Researcher: The target is a bacterial polymerase nucleotidyl transferase domain-containing protein.

Target sequence: MTFKKPCDNGPICLFYTMFNKDDILSILKNNSEILRRDYHVQKIGLFGSCARNEQRSGSDVDILVEFDFSIENIFEVKSKLRKYLSEQFGCEVDLCRIKYLKPYAREIVLREAIYAV

Starting minibinder: PPPLSEEELEEILDLLVREAYFYYKYGIDFEELREELKQNNISIDAFLDRLKKSGIENAEDVIEAVLEFFEQQ

Predicted structure:
Amino acid sequence: MTFKKPCDNGPICLFYTMFNKDDILSILKNNSEILRRDYHVQKIGLFGSCARNEQRSGSDVDILVEFDFSIENIFEVKSKLRKYLSEQFGCEVDLCRIKYLKPYAREIVLREAIYAV
Amino acid sequence: PPPLSEEELEEILDLLVREAYFYYKYGIDFEELREELKQNNISIDAFLDRLKKSGIENAEDVIEAVLEFFEQQ
Repeated sequence: MTFKKPCDNGPICLFYTMFNKDDILSILKNNSEILRRDYHVQKIGLFGSCARNEQRSGSDVDILVEFDFSIENIFEVKSKLRKYLSEQFGCEVDLCRIKYLKPYAREIVLREAIYAV
Repeated sequence: PPPLSEEELEEILDLLVREAYFYYKYGIDFEELREELKQNNISIDAFLDRLKKSGIENAEDVIEAVLEFFEQQ
């Protein structure tokens, strides 16, 4: 099964096929206070195809995130953050926490990652 | 906390299956997946059954990677 189209008929969906890394980074920067205050985000960045300008229609946005120390239920916090960002970007979002990157993957991911905050 | 409805369980399983594929694709370890399964009272067997039925690309490879990780603990 392939992933279905991630967004519905909201205004953000109008930019689905034209989404680029600068748009994503701007959204993250403009919402940085909300991300810190409401979603426990200490650092957040973009990696994957969007960071390389290789995204295609229907591409997920791959987000690298670090949370502060206040998190007790990681599933709930990640689920809420993923939904929030998906609504902001109008597409599916995948979250990766840097501490779970294996050494090989860490080198690849961090080389291309672009932090917004 | 109330038990998950069948619909809620299906939604969570689909999310975790997608996450497992993402982790497999980027070489992310599955410790957080393990934690999330525990937090939702989902057995590894139920998760793997959903993964098998999901139709995702490389499902067998993802299953093997998850099993290898979980067996190391």

Modeller: All structures and binding changes here are computed predictions, not experimental observations.

Researcher: Is predicted binding up, down or flat after p.Gly27Ile?

Modeller: Far down. In the starting binder, loop residue Gly27 makes a backbone-to-backbone hydrogen bond with target Lys102. The mutant cannot be placed reliably on the target. A branched side chain may crowd this close approach or prevent a turn that glycine allows.

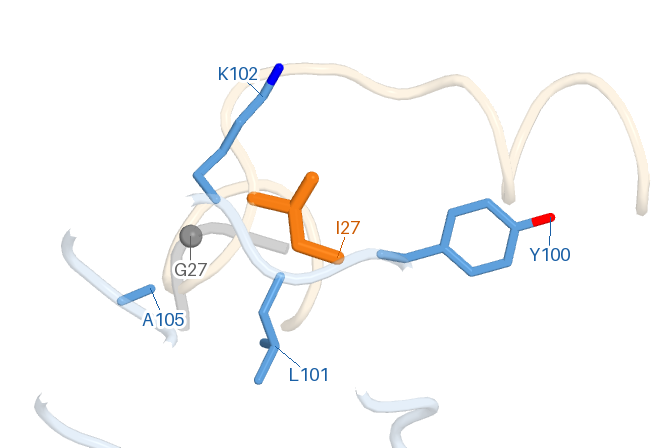
The p.Gly27Ile site, with the old residue in gray, the new in orange, and target Tyr100, Leu101, Lys102 and Ala105 in blue. These views use one predicted model apiece and draw its polar contacts as dashes; the text goes by what most predictions agree on, which may be fewer bonds.

Researcher: Is modelled binding gained or reduced with p.Ile12Leu?

Modeller: Reduced. Ile12, in the binder's first helix, rests against target Phe75. Leucine loses that contact, as does binder Leu16, so side-chain shape seems to matter alongside hydrophobicity.

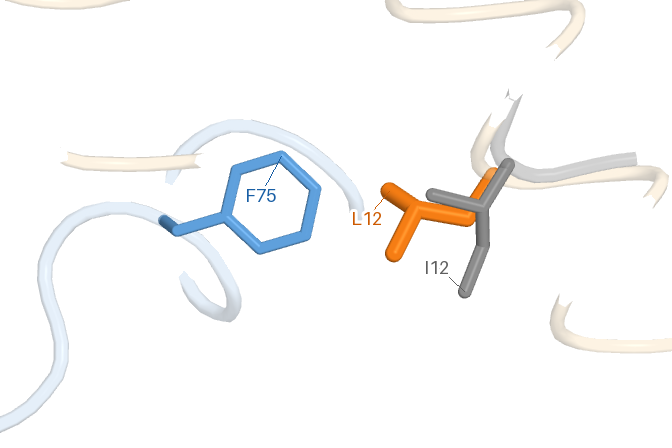
Mutation p.Ile12Leu beside target Phe75.

Researcher: Describe the change in predicted affinity with p.Phe22Met.

Modeller: It falls. From the first helix, binder Phe22 touches target Phe47, Asp62, Asp94, Leu95 and Cys96. Methionine keeps only Asp94 and Cys96, suggesting that a flexible chain covers this surface less well than a broad ring.

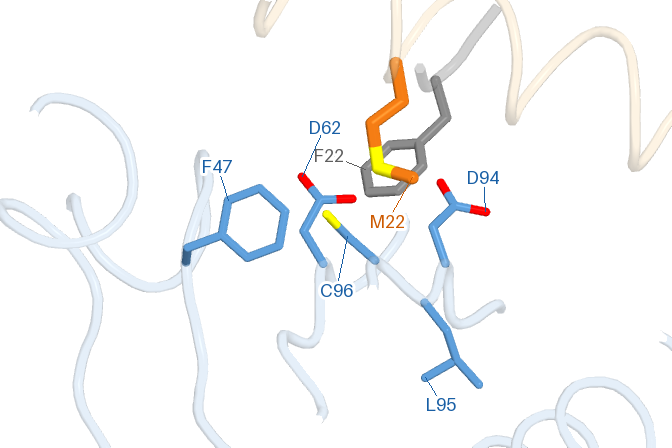
Mutation p.Phe22Met with target Phe47, Asp62, Asp94, Leu95 and Cys96.

Researcher: How does p.Asp29Trp + p.Glu31Asp + p.Glu36Phe compare with the working design, still the starting sequence?

Modeller: It falls far short in predicted affinity, with no dependable binding arrangement. Originally, binder Asp29 in the loop and Glu31 in the second helix touch target Tyr100, while binder Glu36 meets target Phe75 and forms a salt bridge with Lys78. Added bulk or lost charge could hurt, but no mutation can be singled out.

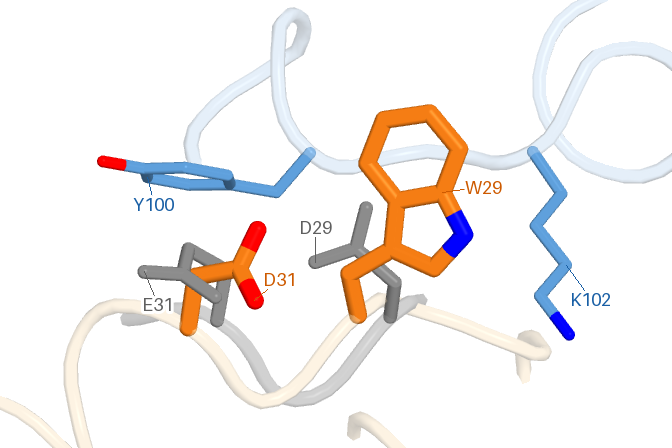
Mutations p.Asp29Trp + p.Glu31Asp with target Tyr100 and Lys102.

Researcher: Does p.Leu16Met tend to improve or spoil predicted binding?

Modeller: It tends to spoil it. First-helix Leu16 leans on target Phe75, whereas methionine finds no stable partner, perhaps because it is more flexible. Binder Gln39 also loses its contacts with target Asn73 and the Phe75 backbone.

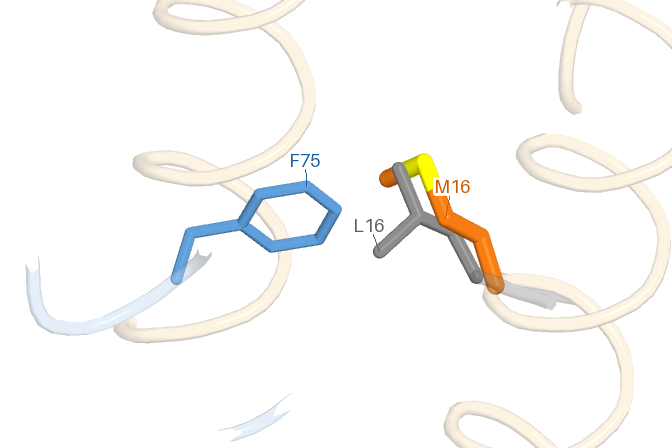
Mutation p.Leu16Met beside target Phe75.

Researcher: Up, down or flat: computed binding after p.Asp29Asn + p.Glu32Asp + p.Gln39Leu?

Modeller: Down. Binder Asn29 keeps the backbone hydrogen bond to target Tyr100. In the second helix, Glu32 pairs with target Lys78 and Arg97, but the shorter aspartate bridges only to Arg97. Binder Leu39 cannot replace glutamine's hydrogen bond to the target Phe75 backbone, and the first helix loses its Phe75 contacts. The individual effects remain unresolved.

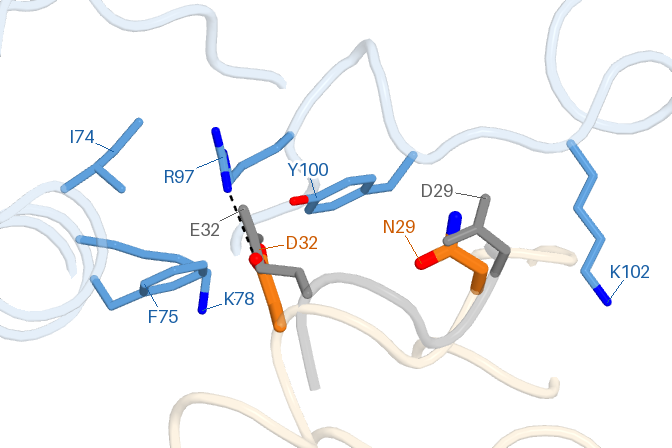
Mutations p.Asp29Asn + p.Glu32Asp with target Ile74, Phe75, Lys78, Arg97, Tyr100 and Lys102.

Researcher: Is predicted binding gained or reduced with p.Phe22Ile + p.Glu31Ser + p.Glu32Phe?

Modeller: Greatly reduced, and no trustworthy complex emerges. The binder gives up its Phe22 ring, the Glu31 side chain beside target Tyr100, and the Glu32 charge facing target Lys78 and Arg97. Any of these could contribute.

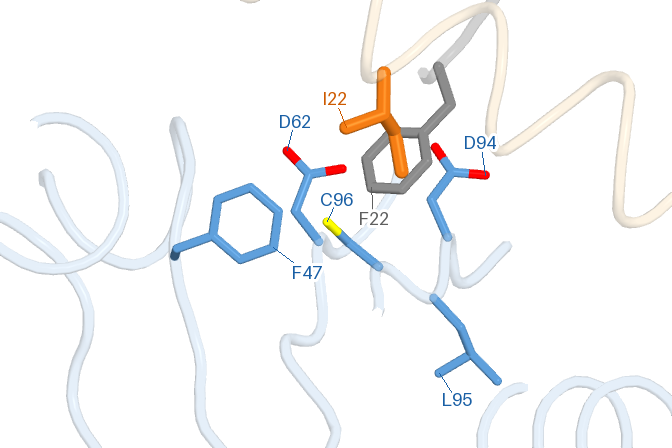
Mutation p.Phe22Ile with target Phe47, Asp62, Asp94, Leu95 and Cys96.

Researcher: Describe the change in predicted affinity with p.Ile12Leu + p.Glu31Asp + p.Glu32Asp.

Modeller: It falls steeply, leaving the binder's position uncertain. Alone, p.Ile12Leu costs less, so shortening the glutamates probably adds harm. Aspartate preserves charge but has less reach toward target Lys78, Arg97 and Tyr100.

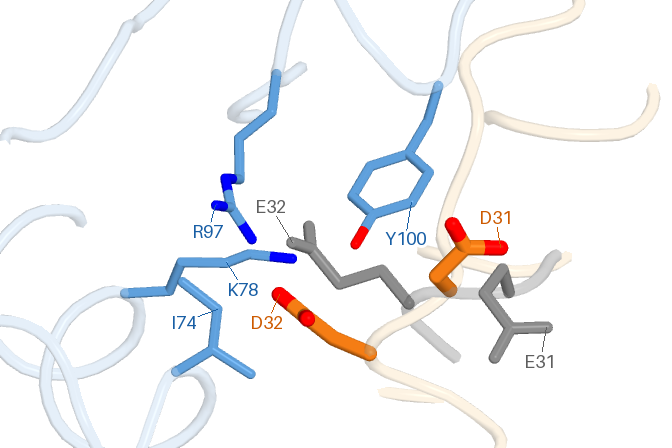
Mutations p.Glu31Asp + p.Glu32Asp laid onto the earlier design's pose, with target Ile74, Lys78, Arg97 and Tyr100.

Researcher: How does p.Glu35Arg compare with the working design?

Modeller: Its predicted affinity falls far short. Second-helix Glu35 touches target Ile74, and the mutant has no reliable placement. That contact alone doesn't explain the drop, though a positive charge may be unwelcome near target Lys78 and Arg97.

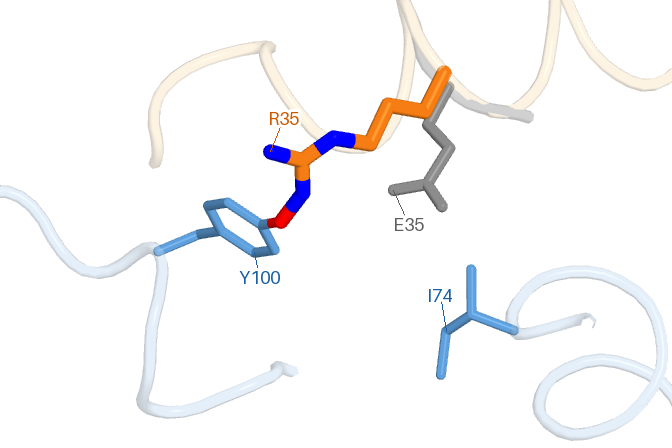
Mutation p.Glu35Arg with target Ile74 and Tyr100.

Researcher: Does p.Ile28Val improve or spoil modelled binding?

Modeller: It improves it, and this mutant becomes the working design. In the binder's loop, Ile28 touches target Cys96, Tyr100 and Leu101, while valine retains only Tyr100. The contacts don't explain the gain; possibly a smaller residue lets the loop settle more easily.

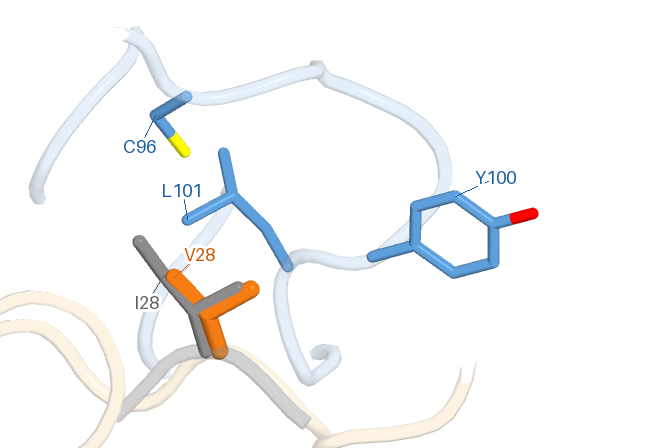
Mutation p.Ile28Val with target Cys96, Tyr100 and Leu101.

Researcher: Is predicted binding up, down or flat after p.Val28Leu?

Modeller: Sharply down. Valine sits against target Tyr100, but with leucine no convincing complex is found. Valine and isoleucine both branch next to the backbone, so this loop may favor that shape over leucine's more distant fork.

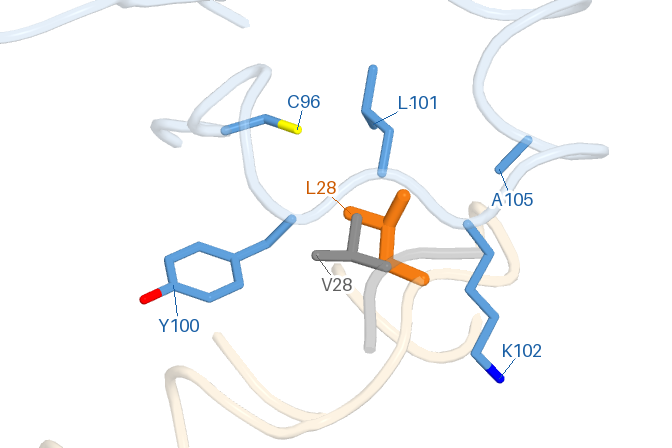
Mutation p.Val28Leu with target Cys96, Tyr100, Leu101, Lys102 and Ala105.

Researcher: With Val28 in the binder, is computed binding gained or reduced by p.Phe22Met?

Modeller: Reduced again. Methionine reaches target Asp94, Leu95 and Cys96 but misses Phe47 and Asp62, and binder Tyr26 no longer rests against Asp62. The ring appears to fit better in both backgrounds.

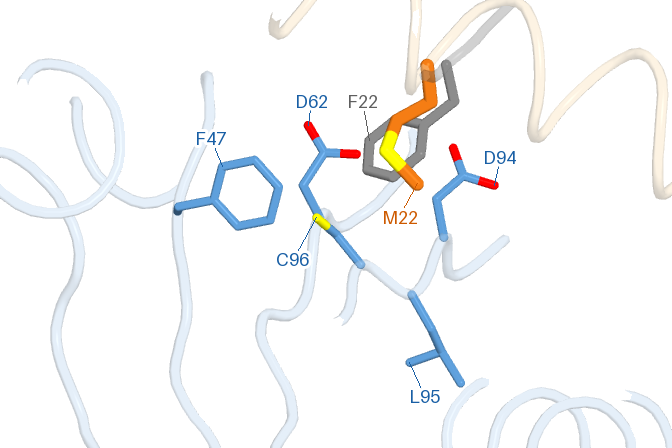
Mutation p.Phe22Met among target Phe47, Asp62, Asp94, Leu95 and Cys96.

Researcher: Describe the change in predicted affinity with p.Gln39Glu.

Modeller: It rises, and the mutation joins the working design. Second-helix Gln39 touches target Asn73 and hydrogen-bonds to the Phe75 backbone. Glutamate keeps both and adds bonds to the backbone of target Ile74 and Glu76. A carboxylate is a good acceptor for backbone NH groups, which plausibly outweighs repulsion from Glu76's nearby charge.

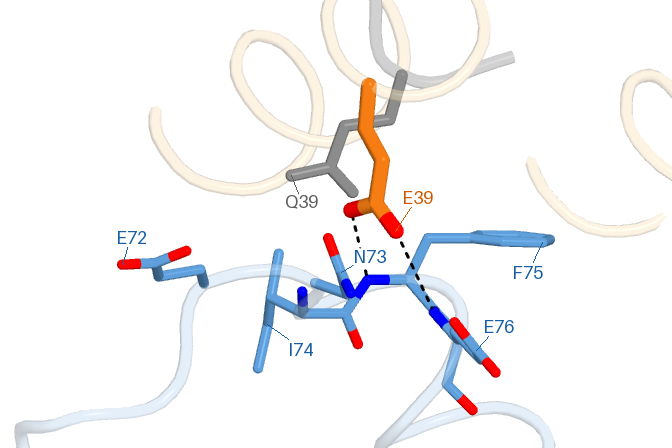
Mutation p.Gln39Glu with target Glu72, Asn73, Ile74, Phe75 and Glu76.

Researcher: How does p.Leu15Glu + p.Glu36Asp + p.Gln73Asn compare with the working design?

Modeller: It outperforms it in predicted affinity, and all three carry forward. First-helix Leu15 only grazes target Phe75 and Arg82, whereas glutamate lies against Phe75 and Ser79 and forms a salt bridge with Arg82. Binder Asp36 preserves the contacts with target Phe75 and Lys78, and the binder's terminal residue has no lasting contact either way. Elsewhere, binder Glu19 gains target Phe75, while binder Phe22 loses target Phe47. The new salt bridge may help, but its effect is not isolated.

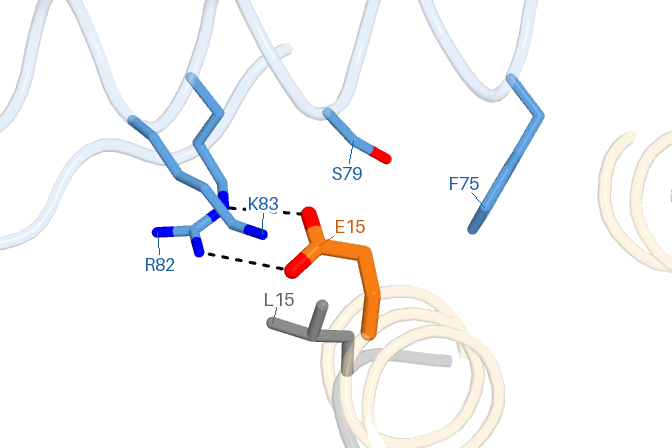
Mutation p.Leu15Glu with target Phe75, Ser79, Arg82 and Lys83.

Researcher: Does p.Lys25Arg improve or spoil predicted binding?

Modeller: It spoils it badly. First-helix Lys25 has no persistent partner on the target, while arginine forms salt bridges with target Asp60 and Asp94. However, binder Phe22 loses target Leu95, and the hydrogen bonds from binder Tyr23 and Gly27 to target Lys78 and Lys102, respectively, disappear. The new pairing may pull the binder out of a better fit.

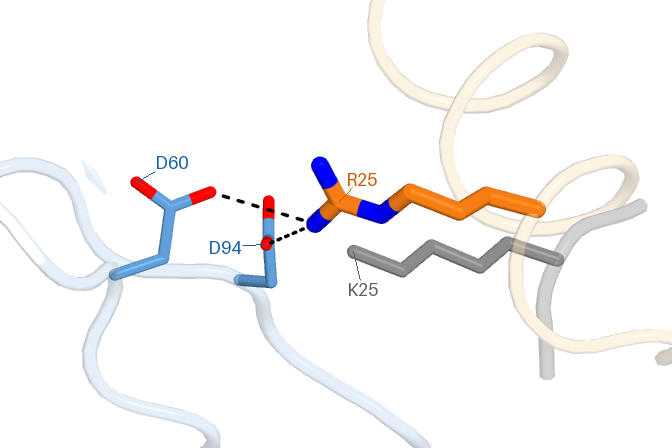
Mutation p.Lys25Arg with target Asp60 and Asp94.

Researcher: Up, down or flat: modelled binding after p.Glu32Arg?

Modeller: Far down, with no credible bound arrangement. Binder Glu32 touches target Tyr100 and bridges to Lys78 and Arg97. Reversing its charge probably turns attraction into repulsion.

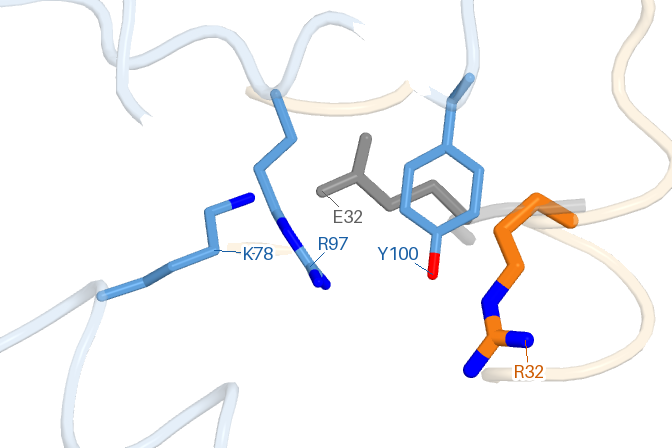
Mutation p.Glu32Arg with target Lys78, Arg97 and Tyr100.

Researcher: Which design comes out best overall?

Modeller: The one carrying p.Leu15Glu + p.Ile28Val + p.Glu36Asp + p.Gln39Glu + p.Gln73Asn. Its predicted binding is far better than the starting design's, and its interface is modelled with confidence.

Final sequence: PPPLSEEELEEILDELVREAYFYYKYGVDFEELREDLKENNISIDAFLDRLKKSGIENAEDVIEAVLEFFEQN

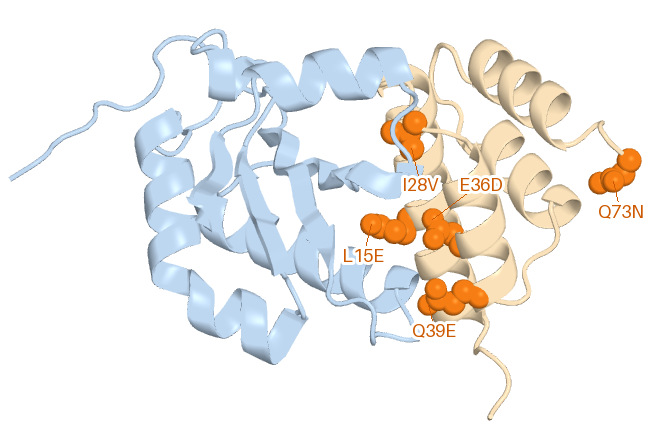
The final complex, with the target pale blue, the binder pale orange and the changed side chains as orange spheres.

Researcher: What does this target want from a binder?

Modeller: The predictions favor acidic side chains facing its basic residues: binder Glu32 at target Lys78 and Arg97, binder Glu19 and Asp36 at Lys78, and binder Glu15 at Arg82, although Glu15 and Asp36 are supported only as part of a group. They also favor binder Glu39 accepting hydrogen bonds from the target backbone between Ile74 and Glu76.

For shape, they favor binder Ile12 and Leu16 against target Phe75, and the binder's Phe22 ring over target Asp94 to Cys96. The binder's loop does best with Gly27 and a small, branched Val28, with Gly27 and Asp29 bonding through the backbone to target Lys102 and Tyr100.

They disfavor arginine at binder positions 25, 32 and 35, isoleucine at 27, leucine at 12 or 28, and methionine at 16 or 22. Even a new salt bridge can accompany weaker predicted binding when existing contacts are lost.